The target is Rho GTPase-activating protein gacD from Dictyostelium discoideum.

Target sequence: APFSSATLSFINIFKIITALKKTNAIETEGLFRVNGNAESVRSLWLMLNNVQEAIPVDGNSSAHDLAGLLKLYLRESKFPLVPLELFTSPAVPATIDEARVFVEEKLPTENVRVLSYLIEYLEQVSLKSSINKMNPIGLGVCFAPNILRSVNTNPSNPQFQVHMTNIQSHCNFITLLIENRLKIF

Starting antibody Fv, numbered sequentially along each chain: VH: EVQLVESGGGVVQPGRSLRLSCSASGFTFSDYAMSWVRQAPGKGLEWVAYISGSGDKTYYPDSVKGRFTISRDNSKNTLFLQMDSLRPEDTGVYFCARDKPYWEGLSYFDYWGQGTPVTVSS VL: DIQMTQSPSSLSASVGDRVTITCRASQDISDYLTWYQQTPGKAPKLLIYEASKLQSGVPSRFSGSGSGTDYTFTISSLQPEDIATYYCQQYWSYPWTFGQGTKLQIT

Folding the sequences together gives this model.
């Protein structure tokens, strides 16, 4: 792939979300739904991976490009933030209690830390939906394919096919986390 | 200039196979998800297959699931649709369509090819 | 599957007329809706995404509105080059589905 695999880290999620906050992205209509410029997102990706530096926020980075960077970072992490394989037993959490048990007992501690921080920001975005037009369901649709990924990418694997047929349940799970963050984390 | 050029259509008998190709240029092909959309004669549009930029995710509607396989070769900027067990209702023009960059959500199609006709009849 | 129903299935109008086409989804799709234009013999062209956002290069006489299950596409002043079939498409939920189309003709 043209992008190098990245290791998921709290530091990088923090840097990206900090950049989004500094640009007041939360007031941008369609944040996370409207595409960033693919070349700009790629440039930001290269900066993120090559340096310890903060992401530049000085006027040339649009909110949509930073939003695209966050999604790309989650998509290209070496290991998924939420491995789909954890859902085969049990099924995708559909209730608050099921989601809390999943977060407490199934997901590794560092993944929980990153997920909690990410969901907190997405909750903040949804609370400004009168301005940005992004409610929890819309954010769930935008983020589910990047957060919930299979460790096994072989299309011939029957387990892979089962995961692909559960797309709506994946979106619903992220929506549930955003709507009920304080009860789940 | 985004260009998408389909090929491989033709006339085949029911139960046979066809393989469609779509040659892409004018953009970084591997950054974009791609889809096939078909249009029966005198009828509307039907999405029939999706593939992510890296090829790690594919989706199909029930009407073609198990019979159609979407694939891509990013080194050759080429998208494919393998159509097996073809039925008369698969007759139509097949369009190659560019989706959003693969890290964006599932989406809509901003550039389309001109289509390649497929006829399935005895 | 989310069913997308367009009305009317065909219509005729004069140059300069305001034209309105509706699209109803079988469930709430939260503005994840596009409108495409397909001129005869050609590929579809994206006009509007997110129910109301105009694609780059699309004339301002085209607009979209609506929310929830009910969406509207409007041409404020019909031009001869607008003769086409118009399709809505939802991208809220797999599988992505289109309306059956609205054929627009002059006179």

All structures and outcomes described here are computed predictions, and none was measured in a laboratory.

## Heavy-chain K100W

Heavy-chain K100, in CDR-H3, hydrogen-bonded to target N35 and the backbone of target R33. Replacing it with tryptophan was predicted to be damaging. The mutant could not be placed reliably on the target, so its contacts offered no explanation, though a bulky ring may fit this polar spot poorly.

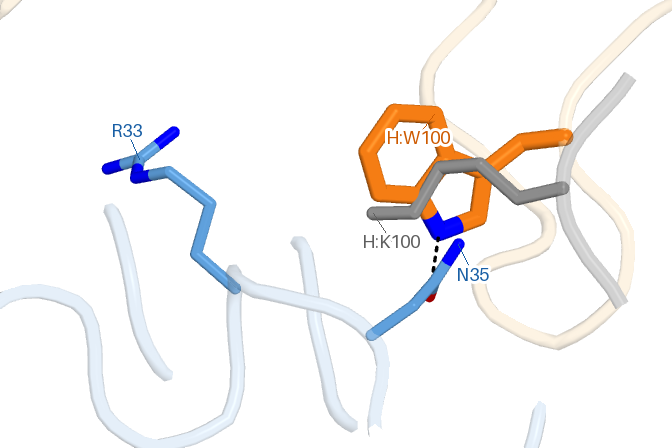
Heavy-chain K100W, with the old side chain in gray, the new one in orange, and target R33 and N35 in blue. The close-ups each come from a single predicted structure, whose polar contacts are dashed; a bond that most other predictions lack is treated as absent in the text.

## Heavy-chain W103H

Further along CDR-H3, W103 lay against target F3, A38, V41, G68, K71 and L72. With histidine there, the modelled interaction got weaker, and the starting design remained the running best. The new pose was uncertain, but the smaller, more polar ring probably could not cover this largely nonpolar patch.

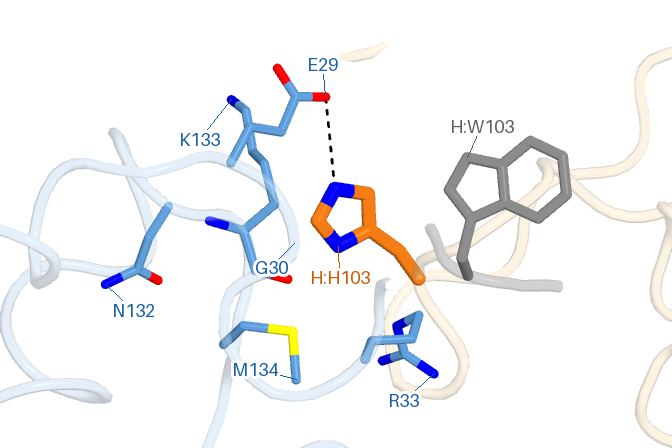
Heavy-chain W103H, with the old binder overlaid on the new pose, near target E29, R33 and K133.

## Heavy-chain K100Q

This mutant put glutamine in place of the lysine that touched target R33 and N35. The result was a large predicted gain, and it became the running best. Q100 kept only the hydrogen bond to N35, while heavy-chain Y102 gained one to target R42. Removing a positive charge beside R33 plausibly helped, provided the replacement was slim and polar, as tryptophan was not.

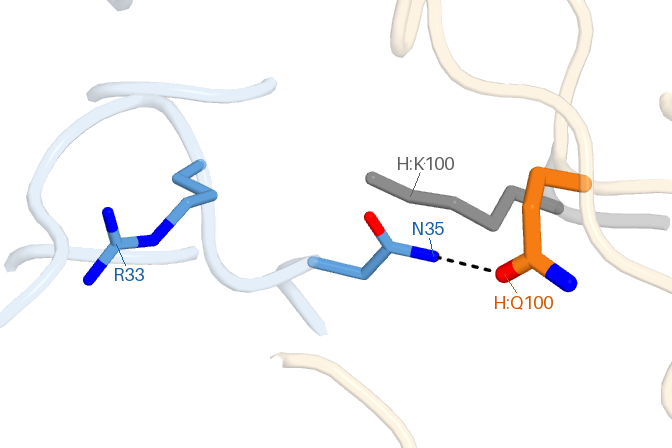
Heavy-chain K100Q beside target R33 and N35.

## Light-chain K53H/Y94I

In the light chain, K53 of CDR-L2 formed a salt bridge with target E29, and Y94 of CDR-L3 rested on target I167. The double mutation was predicted to be tolerated, without benefit, and was not kept. I94 still met I167, but H53 hardly reached E29. Contacts elsewhere were both gained and lost, and may have balanced out.

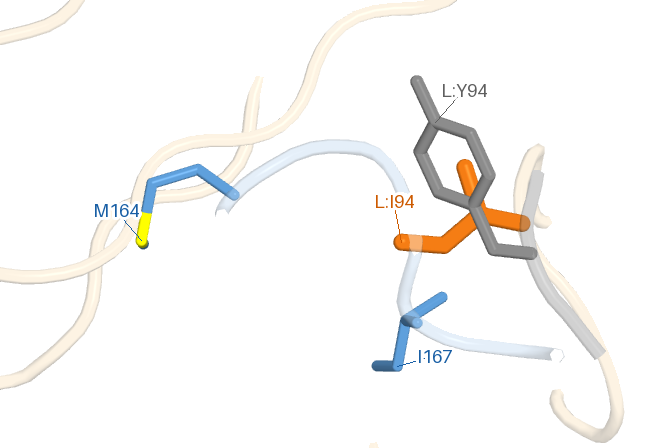
Light-chain Y94I with target M164 and I167.

## Heavy-chain W103E/light-chain Y32W

Heavy-chain W103 covered the helical target patch around V41 and L72, while light-chain Y32, in CDR-L1, leaned on target R33 and V141. Changing both gave a mutant expected to be a far weaker binder. No dependable pose emerged. Putting a charge on a nonpolar patch was a likely cost, although the two mutations' effects could not be separated.

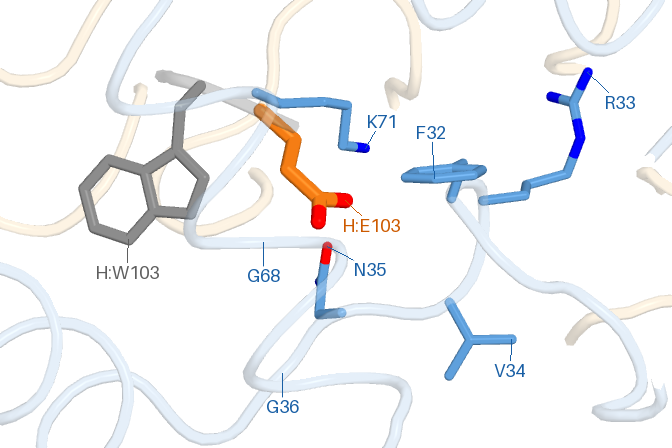
Heavy-chain W103E with target F32 through G36, G68 and K71.

## Heavy-chain Y32V

The heavy chain's own Y32, in CDR-H1, sat against target A38. Valine here brought a large predicted loss. The mutant's placement was too uncertain to interpret, but a short, branched side chain may fail to reach A38 or to support the neighboring loops.

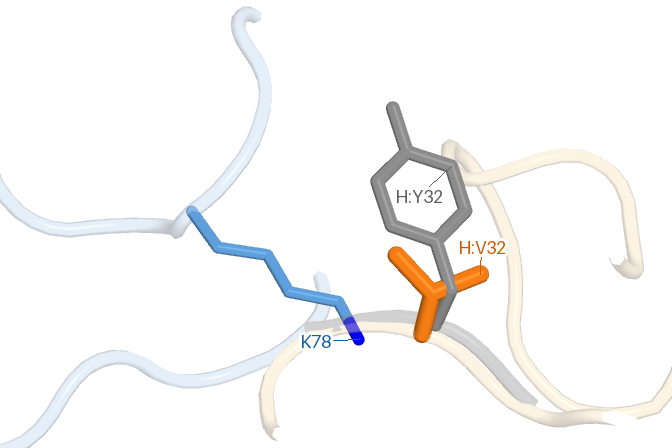
Heavy-chain Y32V, with the old binder overlaid on the new pose, near target K78.

## Light-chain E50D/K53R

Two CDR-L2 salt bridges were involved here, from E50 to target R33 and from K53 to target E29. The paired mutations were predicted to be advantageous and were carried into the running best. Both bridges survived, and R53 added contact with target V34. Arginine's broader tip or aspartate's shorter reach may have improved the fit, but neither was tested alone.

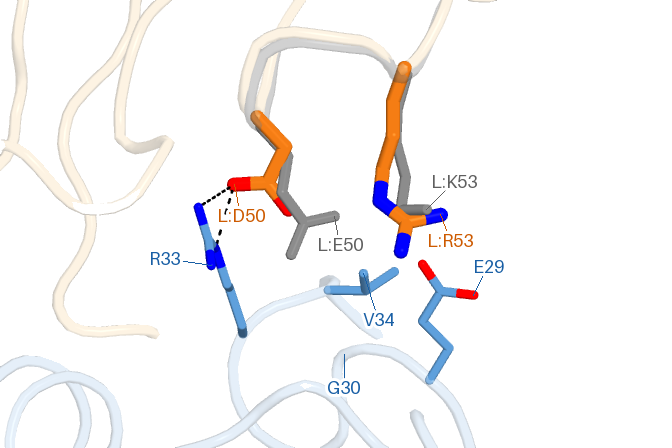
Light-chain E50D/K53R with target E29, G30, R33 and V34.

## Heavy-chain K57S

In CDR-H2, K57 touched target R75, P145 and M164 and hydrogen-bonded to the target backbone at P145 and L148. Serine left the modelled interaction essentially unchanged and was not adopted. S57 hydrogen-bonded to R75, and heavy-chain Y60 and K65 reached target M164 and T165, perhaps compensating for the lysine's lost contacts.

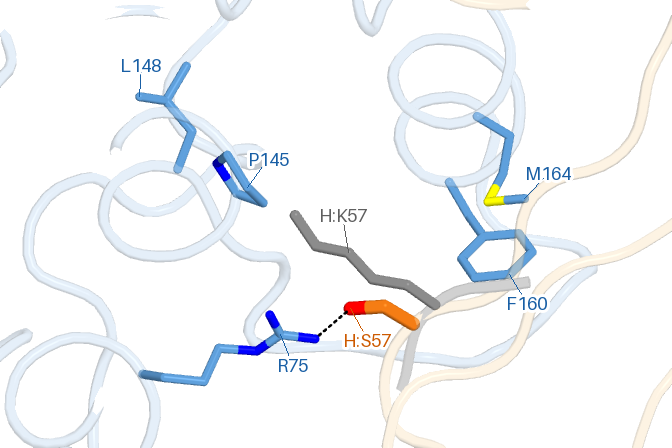
Heavy-chain K57S with target R75, P145, L148, F160 and M164.

## Heavy-chain K57N

Asparagine next replaced the same lysine beside target R75, P145 and M164. The prediction showed neither gain nor loss, so the running best stood. N57 hydrogen-bonded to R75 and met target F160, and its neighbors reached target Q161. However, heavy-chain Y59 and light-chain Y94 left target I167, suggesting an even trade.

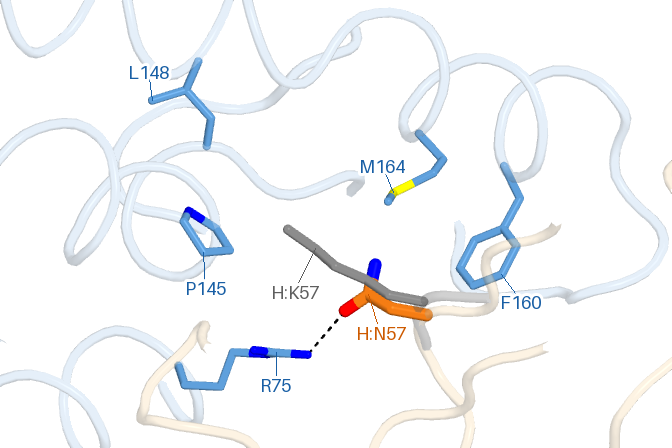
Heavy-chain K57N near target R75, P145 and F160.

## Heavy-chain K57L

Leucine offered a nonpolar side chain where the lysine had bonded to the target backbone. It was predicted to be tolerated, but no better, and was set aside. L57 nestled against target R75, V162 and M164, while heavy-chain S52 and T58 gained hydrogen bonds to the target. The lysine's own bonds were apparently dispensable.

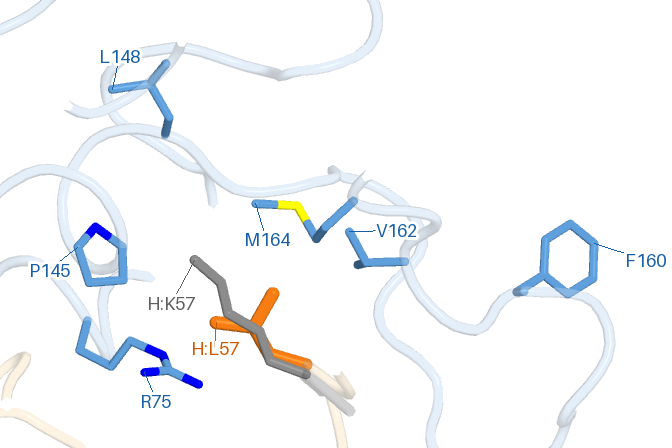
Heavy-chain K57L near target R75, V162 and M164.

## Heavy-chain K57A

Alanine removed most of the side chain that had reached target R75, P145, L148 and M164. The modelled interaction got slightly stronger, making this mutant the running best. A57 only grazed R75, so new contacts did not explain the gain. Relief of repulsion from R75 could be only part of the reason, since serine, asparagine and leucine also removed the charge.

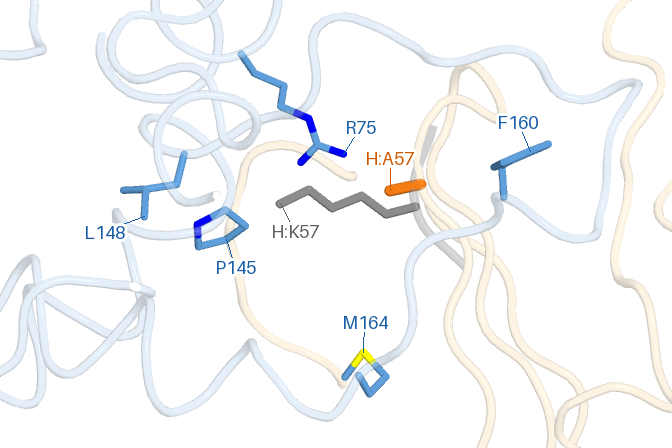
Heavy-chain K57A with target R75, P145, L148 and M164.

## Heavy-chain E104W

E104 of CDR-H3 lay against target N35 and formed a salt bridge with target K71. Tryptophan was predicted to be severely damaging. W104 nevertheless touched target F32 through N35 and K71, with new hydrogen bonds. The K71 bridge was gone, as were those from heavy-chain D56 to target R75 and light-chain R53 to target E29. Broader contact seemingly could not replace these charge pairs.

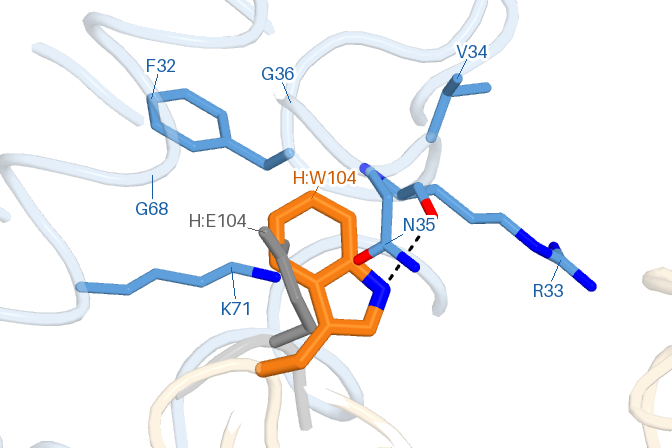
Heavy-chain E104W with target F32 through G36, G68 and K71.

## Light-chain D31E

In CDR-L1, D31 hydrogen-bonded through its backbone to target R33. The glutamate mutant was expected to bind about as well as the running best and was not retained. E31 made the same bond, which plausibly depends little on side-chain length.

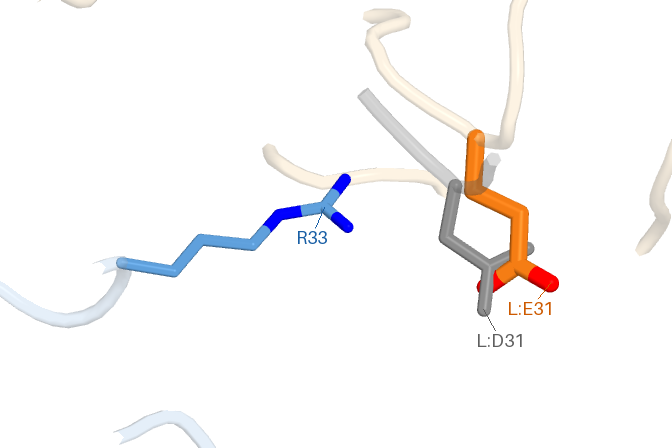
Light-chain D31E beside target R33.

## Heavy-chain Y32L

Leucine replaced the CDR-H1 tyrosine that rested on target A38. A predicted loss followed. L32 made no lasting contact with the target, and light-chain Y94 slipped off target I167. Together with the valine mutant, this suggested that the position needs tyrosine's reach or flat ring, beyond simple hydrophobicity.

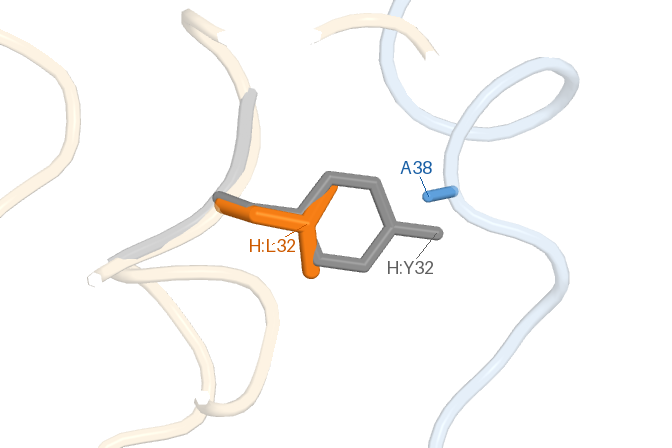
Heavy-chain Y32L beside target A38.

## The final design and the target's preferences

The best design combined heavy-chain K57A/K100Q with light-chain E50D/K53R and was expected to be a far stronger binder than the start.

Final sequences: VH: EVQLVESGGGVVQPGRSLRLSCSASGFTFSDYAMSWVRQAPGKGLEWVAYISGSGDATYYPDSVKGRFTISRDNSKNTLFLQMDSLRPEDTGVYFCARDQPYWEGLSYFDYWGQGTPVTVSS VL: DIQMTQSPSSLSASVGDRVTITCRASQDISDYLTWYQQTPGKAPKLLIYDASRLQSGVPSRFSGSGSGTDYTFTISSLQPEDIATYYCQQYWSYPWTFGQGTKLQIT

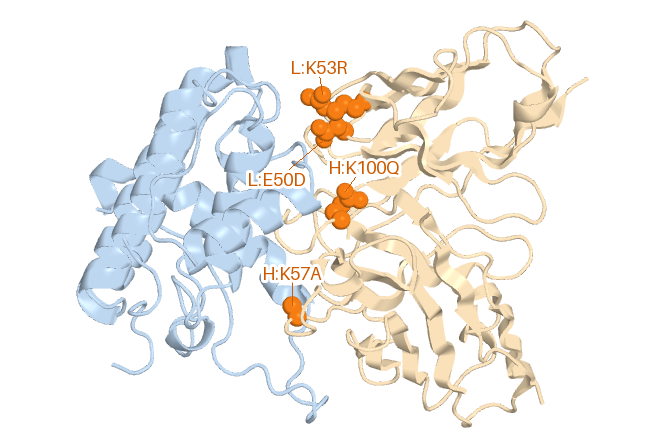
The final complex, with the target in pale blue, the binder in pale orange, and side chains that differ from the start as orange spheres.

The predictions favored aromatic residues against the target's helices, with heavy-chain W103 on the patch around V41 and L72 and heavy-chain Y32 on A38. Beside target R33 and N35, they preferred a neutral, polar glutamine at heavy-chain position 100. They also favored complementary charges: heavy-chain E104 for target K71, and light-chain D50 and R53 together for target R33 and E29. Heavy-chain position 57 accepted varied side chains, with alanine slightly ahead. Heavy-chain D31, D56, Y59 and Y102 and light-chain Y32 and W92 also lined the modelled interface, though none was tested alone.

The changes to avoid, on these predictions, were all in the heavy chain: shrinking W103, making Y32 aliphatic, or putting tryptophan at position 100 or 104, even where it adds contacts.